Fitting a minibinder to an FAD:protein FMN transferase

A surface that mixes exposed aromatic rings with charged side chains poses an awkward chemical problem: a binder has to cover the greasy parts without stranding the polar groups beside them, cut off from water and lacking a partner. The site here, on an FAD:protein FMN transferase from Rhodobacterales, was such a surface, and the binder was a largely helical protein of 79 residues.

The target sequence: MRRRRFLALAAAFACTPRGARAGTWQGRALGAEVSVTLHGPRAEVDAALAEVPALLDRIERTFSLYDPNSELSRLNRTGRLPSPSPWMRALVAEADAAHRLTGGLFDPTVQPLWRALAERGDAAAARRHVGWQRVRRADCIRLEAGQALTFNGIAQGFATDTVRDRLAERGFTRALIDIGEQAALGGPWRLGLVDPDGGPLGQRTLHGGAIATSSPGALRLRPGDRDGDDGHILAPDGRAPLWSTLSVEASRATRADALSTAAVFLDRAALARLRTRARLARITAVDAAGDLSTL

The starting binder: MIEEMMELMAKHLSPELLKDLEKYLLENAKTLGELFRAFFKWLKENNGKITPENREYVIGVFQEVYIQEAKSQDFRKER

Backbone model:
Amino acid sequence: MRRRRFLALAAAFACTPRGARAGTWQGRALGAEVSVTLHGPRAEVDAALAEVPALLDRIERTFSLYDPNSELSRLNRTGRLPSPSPWMRALVAEADAAHRLTGGLFDPTVQPLWRALAERGDAAAARRHVGWQRVRRADCIRLEAGQALTFNGIAQGFATDTVRDRLAERGFTRALIDIGEQAALGGPWRLGLVDPDGGPLGQRTLHGGAIATSSPGALRLRPGDRDGDDGHILAPDGRAPLWSTLSVEASRATRADALSTAAVFLDRAALARLRTRARLARITAVDAAGDLSTL
Amino acid sequence: MIEEMMELMAKHLSPELLKDLEKYLLENAKTLGELFRAFFKWLKENNGKITPENREYVIGVFQEVYIQEAKSQDFRKER
Repeated sequence: MRRRRFLALAAAFACTPRGARAGTWQGRALGAEVSVTLHGPRAEVDAALAEVPALLDRIERTFSLYDPNSELSRLNRTGRLPSPSPWMRALVAEADAAHRLTGGLFDPTVQPLWRALAERGDAAAARRHVGWQRVRRADCIRLEAGQALTFNGIAQGFATDTVRDRLAERGFTRALIDIGEQAALGGPWRLGLVDPDGGPLGQRTLHGGAIATSSPGALRLRPGDRDGDDGHILAPDGRAPLWSTLSVEASRATRADALSTAAVFLDRAALARLRTRARLARITAVDAAGDLSTL
Repeated sequence: MIEEMMELMAKHLSPELLKDLEKYLLENAKTLGELFRAFFKWLKENNGKITPENREYVIGVFQEVYIQEAKSQDFRKER
């Protein structure tokens, strides 16, 4: 894990223009390794990077599944969140949009199903609790009995955008933020696409914007299972992913993250419609044979 | 990855259970698939030693870290 991230960081330094300096911060948030690369005057870079840990802590207090005091944990425990924070409201609005854009394939209510599959419990019973449409999402968030949410398909992208937006507000124009997904200010930023089984597949260059990648077959909930078995990315209806790896490029990492999570279940025609409907810059999809398609 | 899981789970497990889990995972998991299996097996075998609430948060740590490990392998950035 750390060796691959370190290698990518070193490669990025090789592209730095003469006379420019990059500051780098590394840490962890939401189960992901975090890196923030920021170009600018040294004192301003150091001050901005020093604020990143507190920002990530606030994000975790909102969306973490493993902090008992996070908003998400309180919602899952009590079934209600009477006064959602602005960040919770914004993420829920984006989750709702992703749910609509994907015909329900992006669905934060899969958490009970994930748990049932992971613990070899009653998946059929747990699936009955899946339904984002049954969550009340106005001024109060309210779950039905047995429902629980996960934001694993969207919160990392949201964190990435939040850090990028804060740096942009401070006047920075050249940054790369990686919290499992990537967002950029300026560019060029060169990023390699790697399939878990097939290795390096090519490169993408970001000039602003964001990219998010999902590989549903990289992790199995039940090791030793065959094709069609449940991976870590779940559809509400139990359908199998169609792609080994799928990347989405968009203006926002939040949108890219959520749509890459659900798009692994869409055939080529549906992916083309999604790209247009959601105004995505690019979809890159790799099938089980290793063949790469760009839409 | 295992080290990072232990750091996060320390809020929800006694030091004794945490060391036992770490040892168990290191002894029984060479792959991500084996790690998944070993974790849930250990958890089932130690269920009586963990409150239901702490069990939820320990699983949450595993879920978030395990899922993100695959994502970190899928993409390299250049500088």

In the starting model, the binder's fourth helix supplied much of the interface, running past the target's Tyr66, Trp114 and Arg115. The first and third helices contributed too, as did a tail at the C terminus. At each step a script made one or more swaps in the parent sequence, meaning the best design up to that point. All structures were modeled, and the changes in binding are estimates that no experiment has tested.

The first step was Y66K, and predicted affinity fell sharply. The binder's Tyr66, on the fourth helix, had rested against the target's Leu219, whereas the lysine variant could not be placed reliably on the target. A flexible, charged side chain was probably a poor substitute for a broad ring next to leucine.

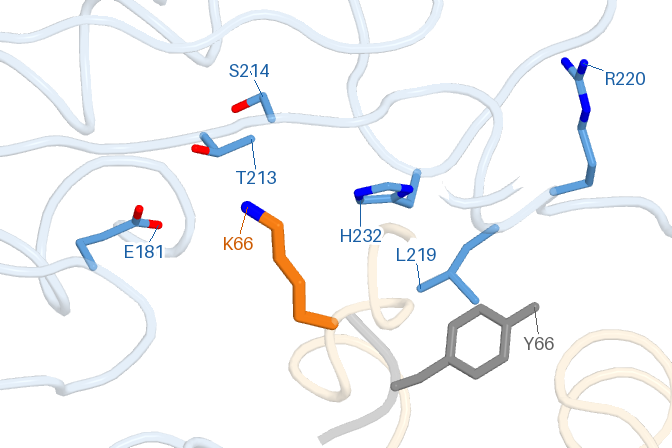
Y66K laid onto the parent's pose, with the old side chain in gray, the new one in orange, and target residues including Leu219, Arg220 and His232 in blue. The close-ups each come from a single predicted structure, whose polar contacts are dashed; the text goes by what most predictions agree on, which may be fewer bonds.

Next came I59D, which was predicted to be severely damaging. Ile59 on the binder's fourth helix had lain against the target's Arg115, and with aspartate there was no convincing bound arrangement. An acid might seem a natural partner for arginine, but arginine also offers a hydrocarbon stem, and isoleucine's nonpolar packing may have been what suited this spot.

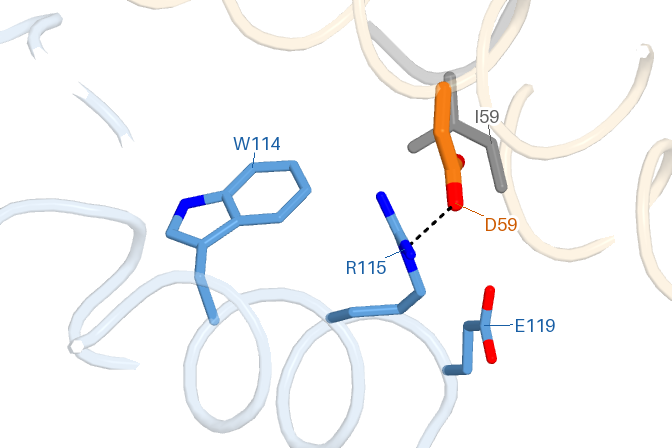
I59D beside the target's Trp114, Arg115 and Glu119.

With V65Q/S72L, computed binding went far down. Both positions lay on the binder's fourth helix, where Val65 had only grazed the target's Arg28 and Gly31, and Ser72 had no consistent partner. The variant's placement was uncertain. Those sparse contacts did not explain the loss, and neither swap could be singled out.

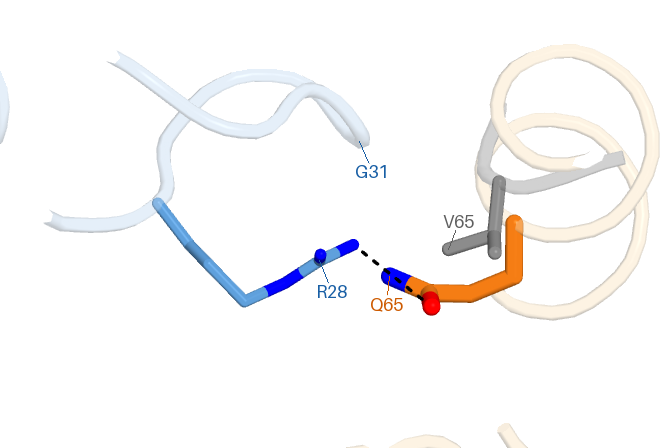
V65Q near the target's Arg28 and Gly31.

The pair F36Y/V61Y made predicted affinity fall steeply. The binder's Phe36, on the third helix, had nestled among the target's Trp114, Ala118, Leu221 and Pro223, while Val61, on the fourth, met the target's Tyr66. No dependable complex emerged after the swaps. A hydroxyl in the nonpolar patch, a large ring in valine's space, or both could have been responsible.

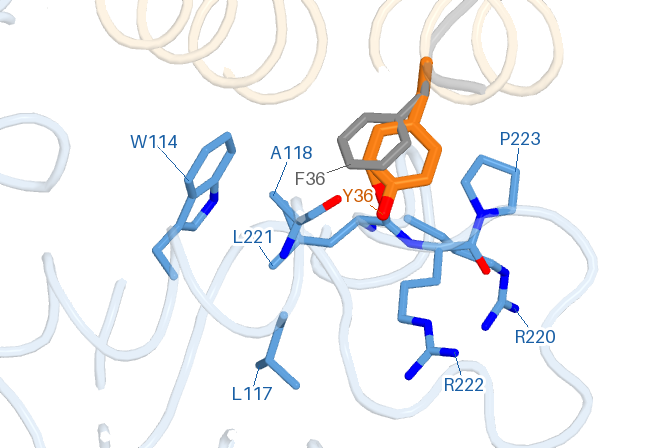
F36Y among target residues including Trp114, Ala118, Leu221 and Pro223.

H12W/Q73G followed, and predicted affinity rose. On the binder's first helix, His12 had touched the target's Pro68 and hydrogen bonded to the backbone of its Tyr66. Tryptophan gave up that bond but stayed against the proline. In the binder's tail, Gln73 had brushed the target's Val194, and glycine lay loosely near Leu193, Val194, Pro196 and Thr213.

The binder also shifted, bringing its Gln63 against the target's Leu65 and moving its Ala70 from the target's Leu219 to His232. A broader ring over proline or a more pliable backbone after the helix might have helped, though the effects could not be separated. Both swaps were carried forward in the parent sequence.

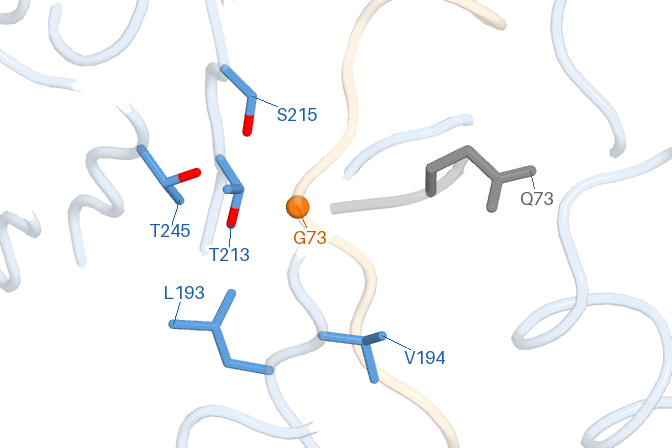
Q73G, with the old binder laid onto the new pose, near target residues including Leu193, Val194 and Thr213.

G60L/Y66R was predicted to be highly damaging. On the binder's fourth helix, leucine pressed against the target's Leu65 and Tyr66, which Gly60 had only skimmed. The binder's Tyr66 by now just grazed the target's Asp229, and its replacement reached Leu219. The binder moved, gaining contacts that included a salt bridge from its Glu69 to the target's Arg28. However, its Tyr57 lost a hydrogen bond to the target's Arg77, and its Gln63 and Glu64 stopped packing against Leu65. Added bulk may have levered the helix out of place, although the new charge could also have contributed.

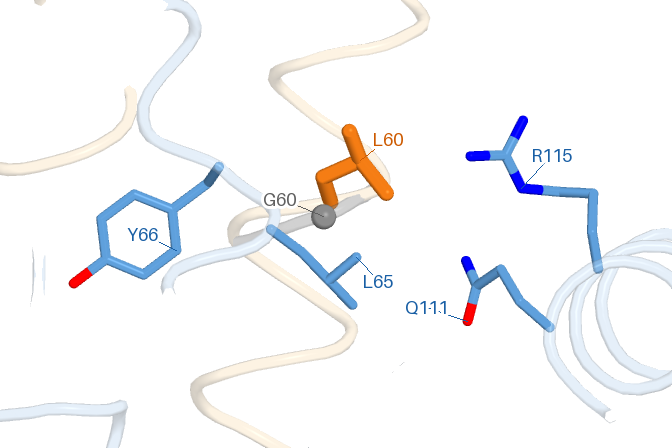
G60L with the target's Leu65, Tyr66, Gln111 and Arg115.

After E4Q/T31I, computed binding went down sharply. Glu4 on the binder's first helix had formed a salt bridge with the target's Arg28, something neutral glutamine cannot do. The binder's Thr31, in the loop before the third helix, had no regular contact with the target. The lost charge offered a tempting explanation, but the variant gave no trustworthy pose, and either swap could have caused the drop.

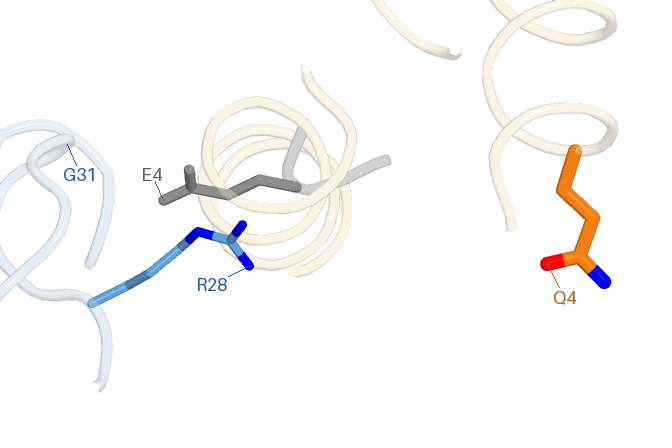
E4Q laid onto the parent's pose, beside the target's Arg28 and Gly31.

The single swap L8F lowered predicted affinity. Leu8 on the binder's first helix had leaned on the target's Tyr66, and phenylalanine kept that contact while also reaching Arg28. The contacts alone did not account for the decline, though the rigid ring may have fitted less comfortably than leucine.

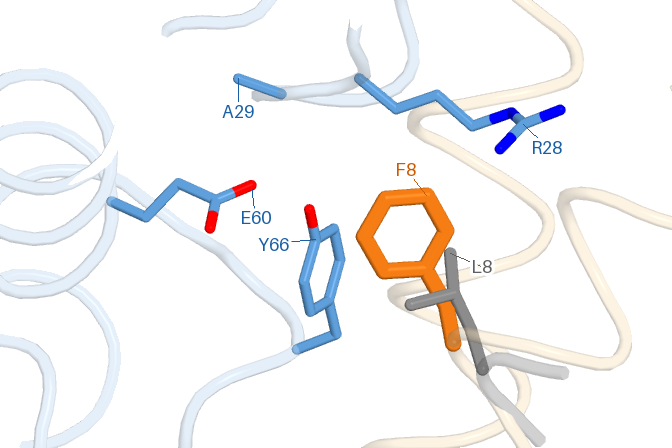
L8F with the target's Arg28, Ala29, Glu60 and Tyr66.

V61M was predicted to be damaging. Methionine still met the target's Tyr66 from the fourth helix, but the binder shifted, parting its Leu8 from that tyrosine and its Gln63 from the target's Leu65. Compact valine seemed to let its neighbors settle close, a reading consistent with the earlier pair that put tyrosine here.

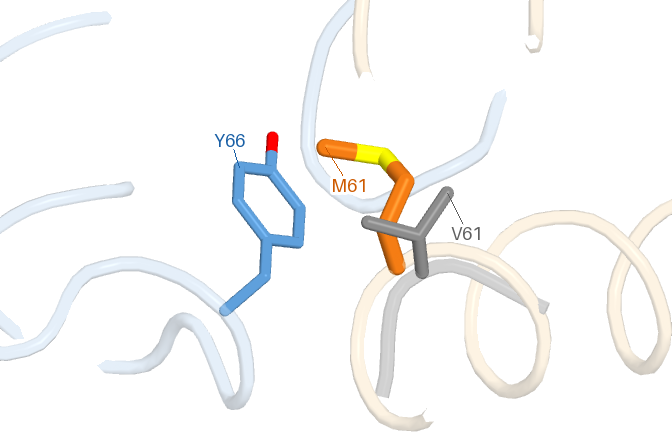
V61M next to the target's Tyr66.

With E78D, computed binding stayed about level. Glu78 in the binder's tail had lain against the target's Arg190, their backbones joined by a hydrogen bond. The shorter aspartate held no lasting contact, while elsewhere the binder's Tyr66 came to rest on the target's His232. Either the tail contact was worth little or the new one offset it. The parent sequence was kept.

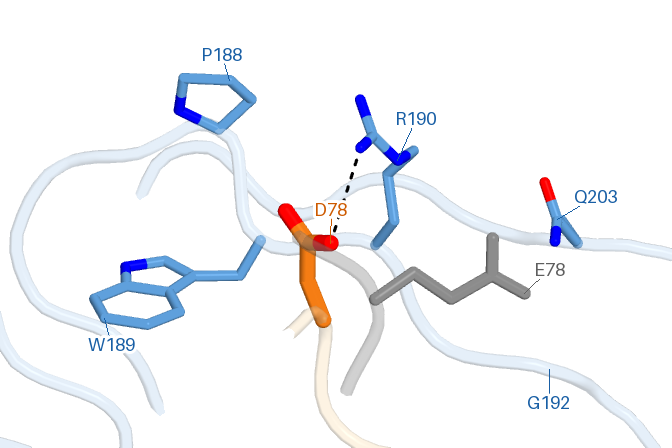
E78D near target residues including Trp189, Arg190 and Gly192.

Then came T31L, and predicted affinity fell a long way. The binder's loop threonine had no stable target partner, yet the leucine variant lacked a credible docked position, so contacts gave no explanation. Threonine often caps the start of a helix, and it may have supported the binder's own fold in a way that neither leucine nor isoleucine could. This was further reason not to blame the E4Q/T31I result on the salt bridge alone.

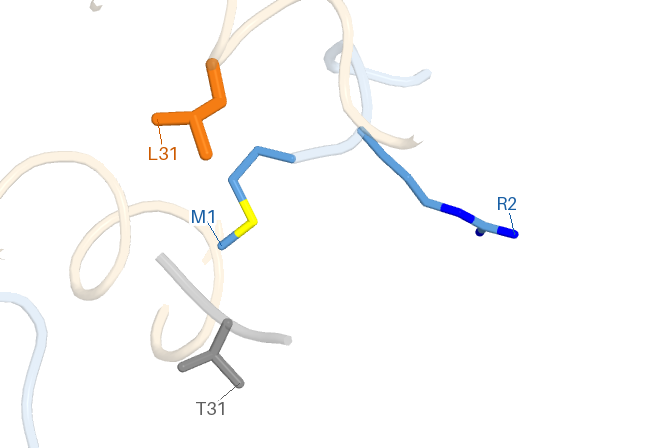
T31L laid onto the parent's pose, with the target's Met1 and Arg2.

R76M was predicted to be tolerated, with little change either way. Arg76 in the binder's tail had made only glancing contact with the target's Phe6 and the stretch from Arg190 to Gly192, and methionine found no regular partner. There was apparently little to lose here, and the swap was not carried forward.

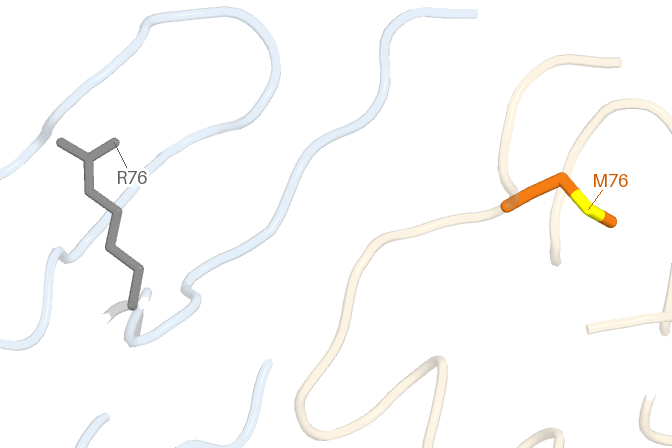
R76M, with the old binder laid onto the new pose and no target residue close enough to draw.

I67N left predicted affinity essentially unchanged. Ile67 on the binder's fourth helix had sat against the target's Trp114 and Asn152, which asparagine only brushed. The binder moved as well, taking its Ala70 away from the target's His232 and its Phe75 away from Gly192 and Leu193. Why those losses cost so little was unclear. The parent sequence retained isoleucine.

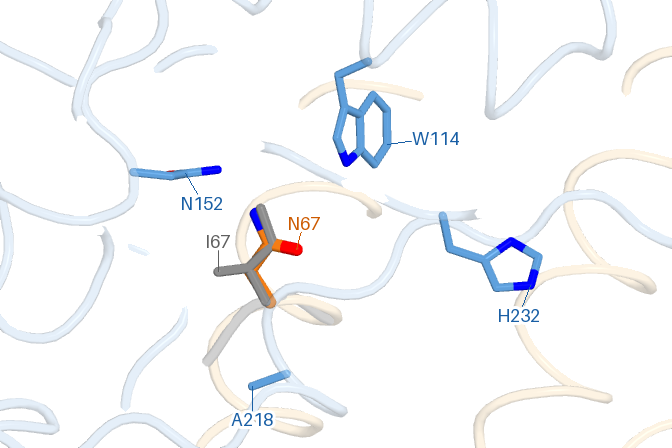
I67N among the target's Trp114, Asn152, Ala218 and His232.

Q63V/S72E sent computed binding down steeply. On the binder's fourth helix, Gln63 had hydrogen bonded to the target's Gln111 while touching Leu65 and Trp114. In this parent sequence, the binder's Ser72 lay against the target's Pro196 and hydrogen bonded to Ser215. The variant had no well-defined binding mode. Valine's side chain cannot hydrogen bond, and glutamate brings bulk and charge to a small polar position, so either swap was a plausible cause.

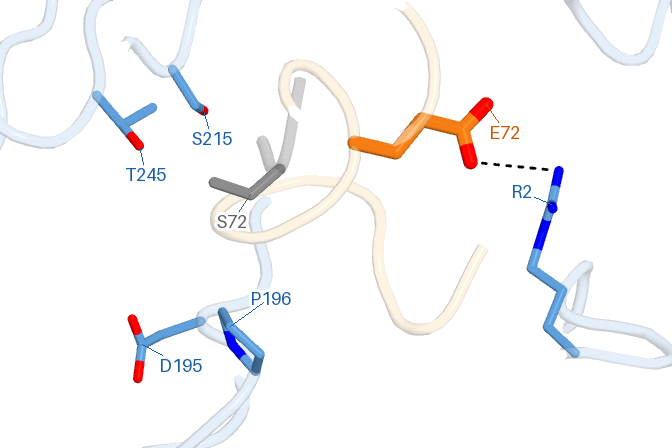
S72E near target residues including Asp195, Pro196 and Ser215.

E64T was predicted to be advantageous. Glu64 on the binder's fourth helix had lain along the target's Ser64, Leu65 and Tyr66, hydrogen bonding to the Leu65 backbone. Threonine instead sat against the target's Leu30 and Tyr66. As the binder resettled, its Tyr66 met the target's His232, its Ala70 returned to Leu219, and its Glu7 took over from Glu4 in the salt bridge to Arg28. Its Phe75 left the target's Gly192 and Leu193. A small, neutral side chain probably suited these partly nonpolar surroundings because it avoided the cost of drawing a charge out of water. The swap joined the parent sequence.

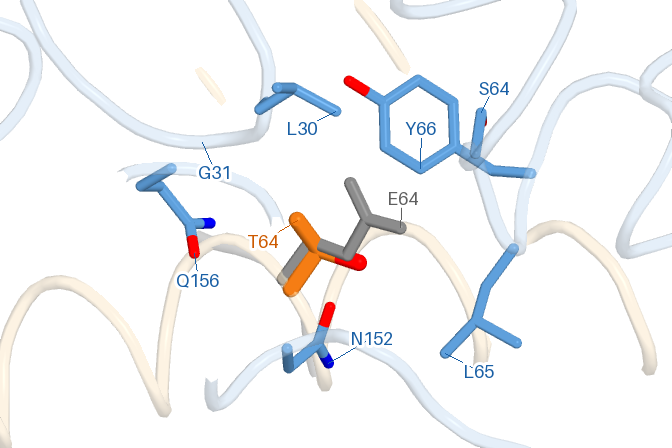
E64T with target residues including Leu30, Ser64, Leu65 and Tyr66.

The best design overall carried H12W/E64T/Q73G, with a confidently modeled interface and predicted binding far better than at the start.

Its sequence: MIEEMMELMAKWLSPELLKDLEKYLLENAKTLGELFRAFFKWLKENNGKITPENREYVIGVFQTVYIQEAKSGDFRKER

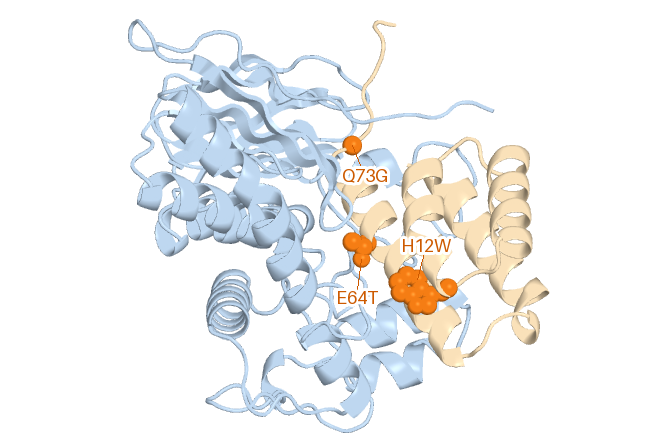
The whole final complex, with the target in pale blue, the binder in pale orange, and the side chains changed by H12W/E64T/Q73G as orange spheres.

For this target, the predictions favored a closely seated fourth helix with nonpolar support around it. Near the target's Tyr66 and Pro68, that meant modest side chains at the binder's Leu8, Val61 and Thr64, flanked by the rings of Trp12 and Tyr57. Near the target's Trp114 and Arg115, the best design used Phe36, Phe40 and Ile59. The binder's own Tyr66 offered both a ring and a hydrogen bond to the target's His232.

Polar groups in the favored model had matching partners: the binder's Gln63 with the target's Gln111, and, in the same order, Glu7 with Arg28, Arg55 with Glu119, Glu56 with Arg115 and Lys71 with Asp257. Binder positions 67, 76 and 78 accepted the swaps tried, while Trp12 and Gly73 were supported only as a pair. The predictions argued against extra bulk at binder positions 8 and 61, an acid at 59, a positive charge at 66 and a greasy replacement for Thr31. Less directly, the paired swaps suggested leaving the binder's Phe36, Gly60, Gln63 and Ser72 alone.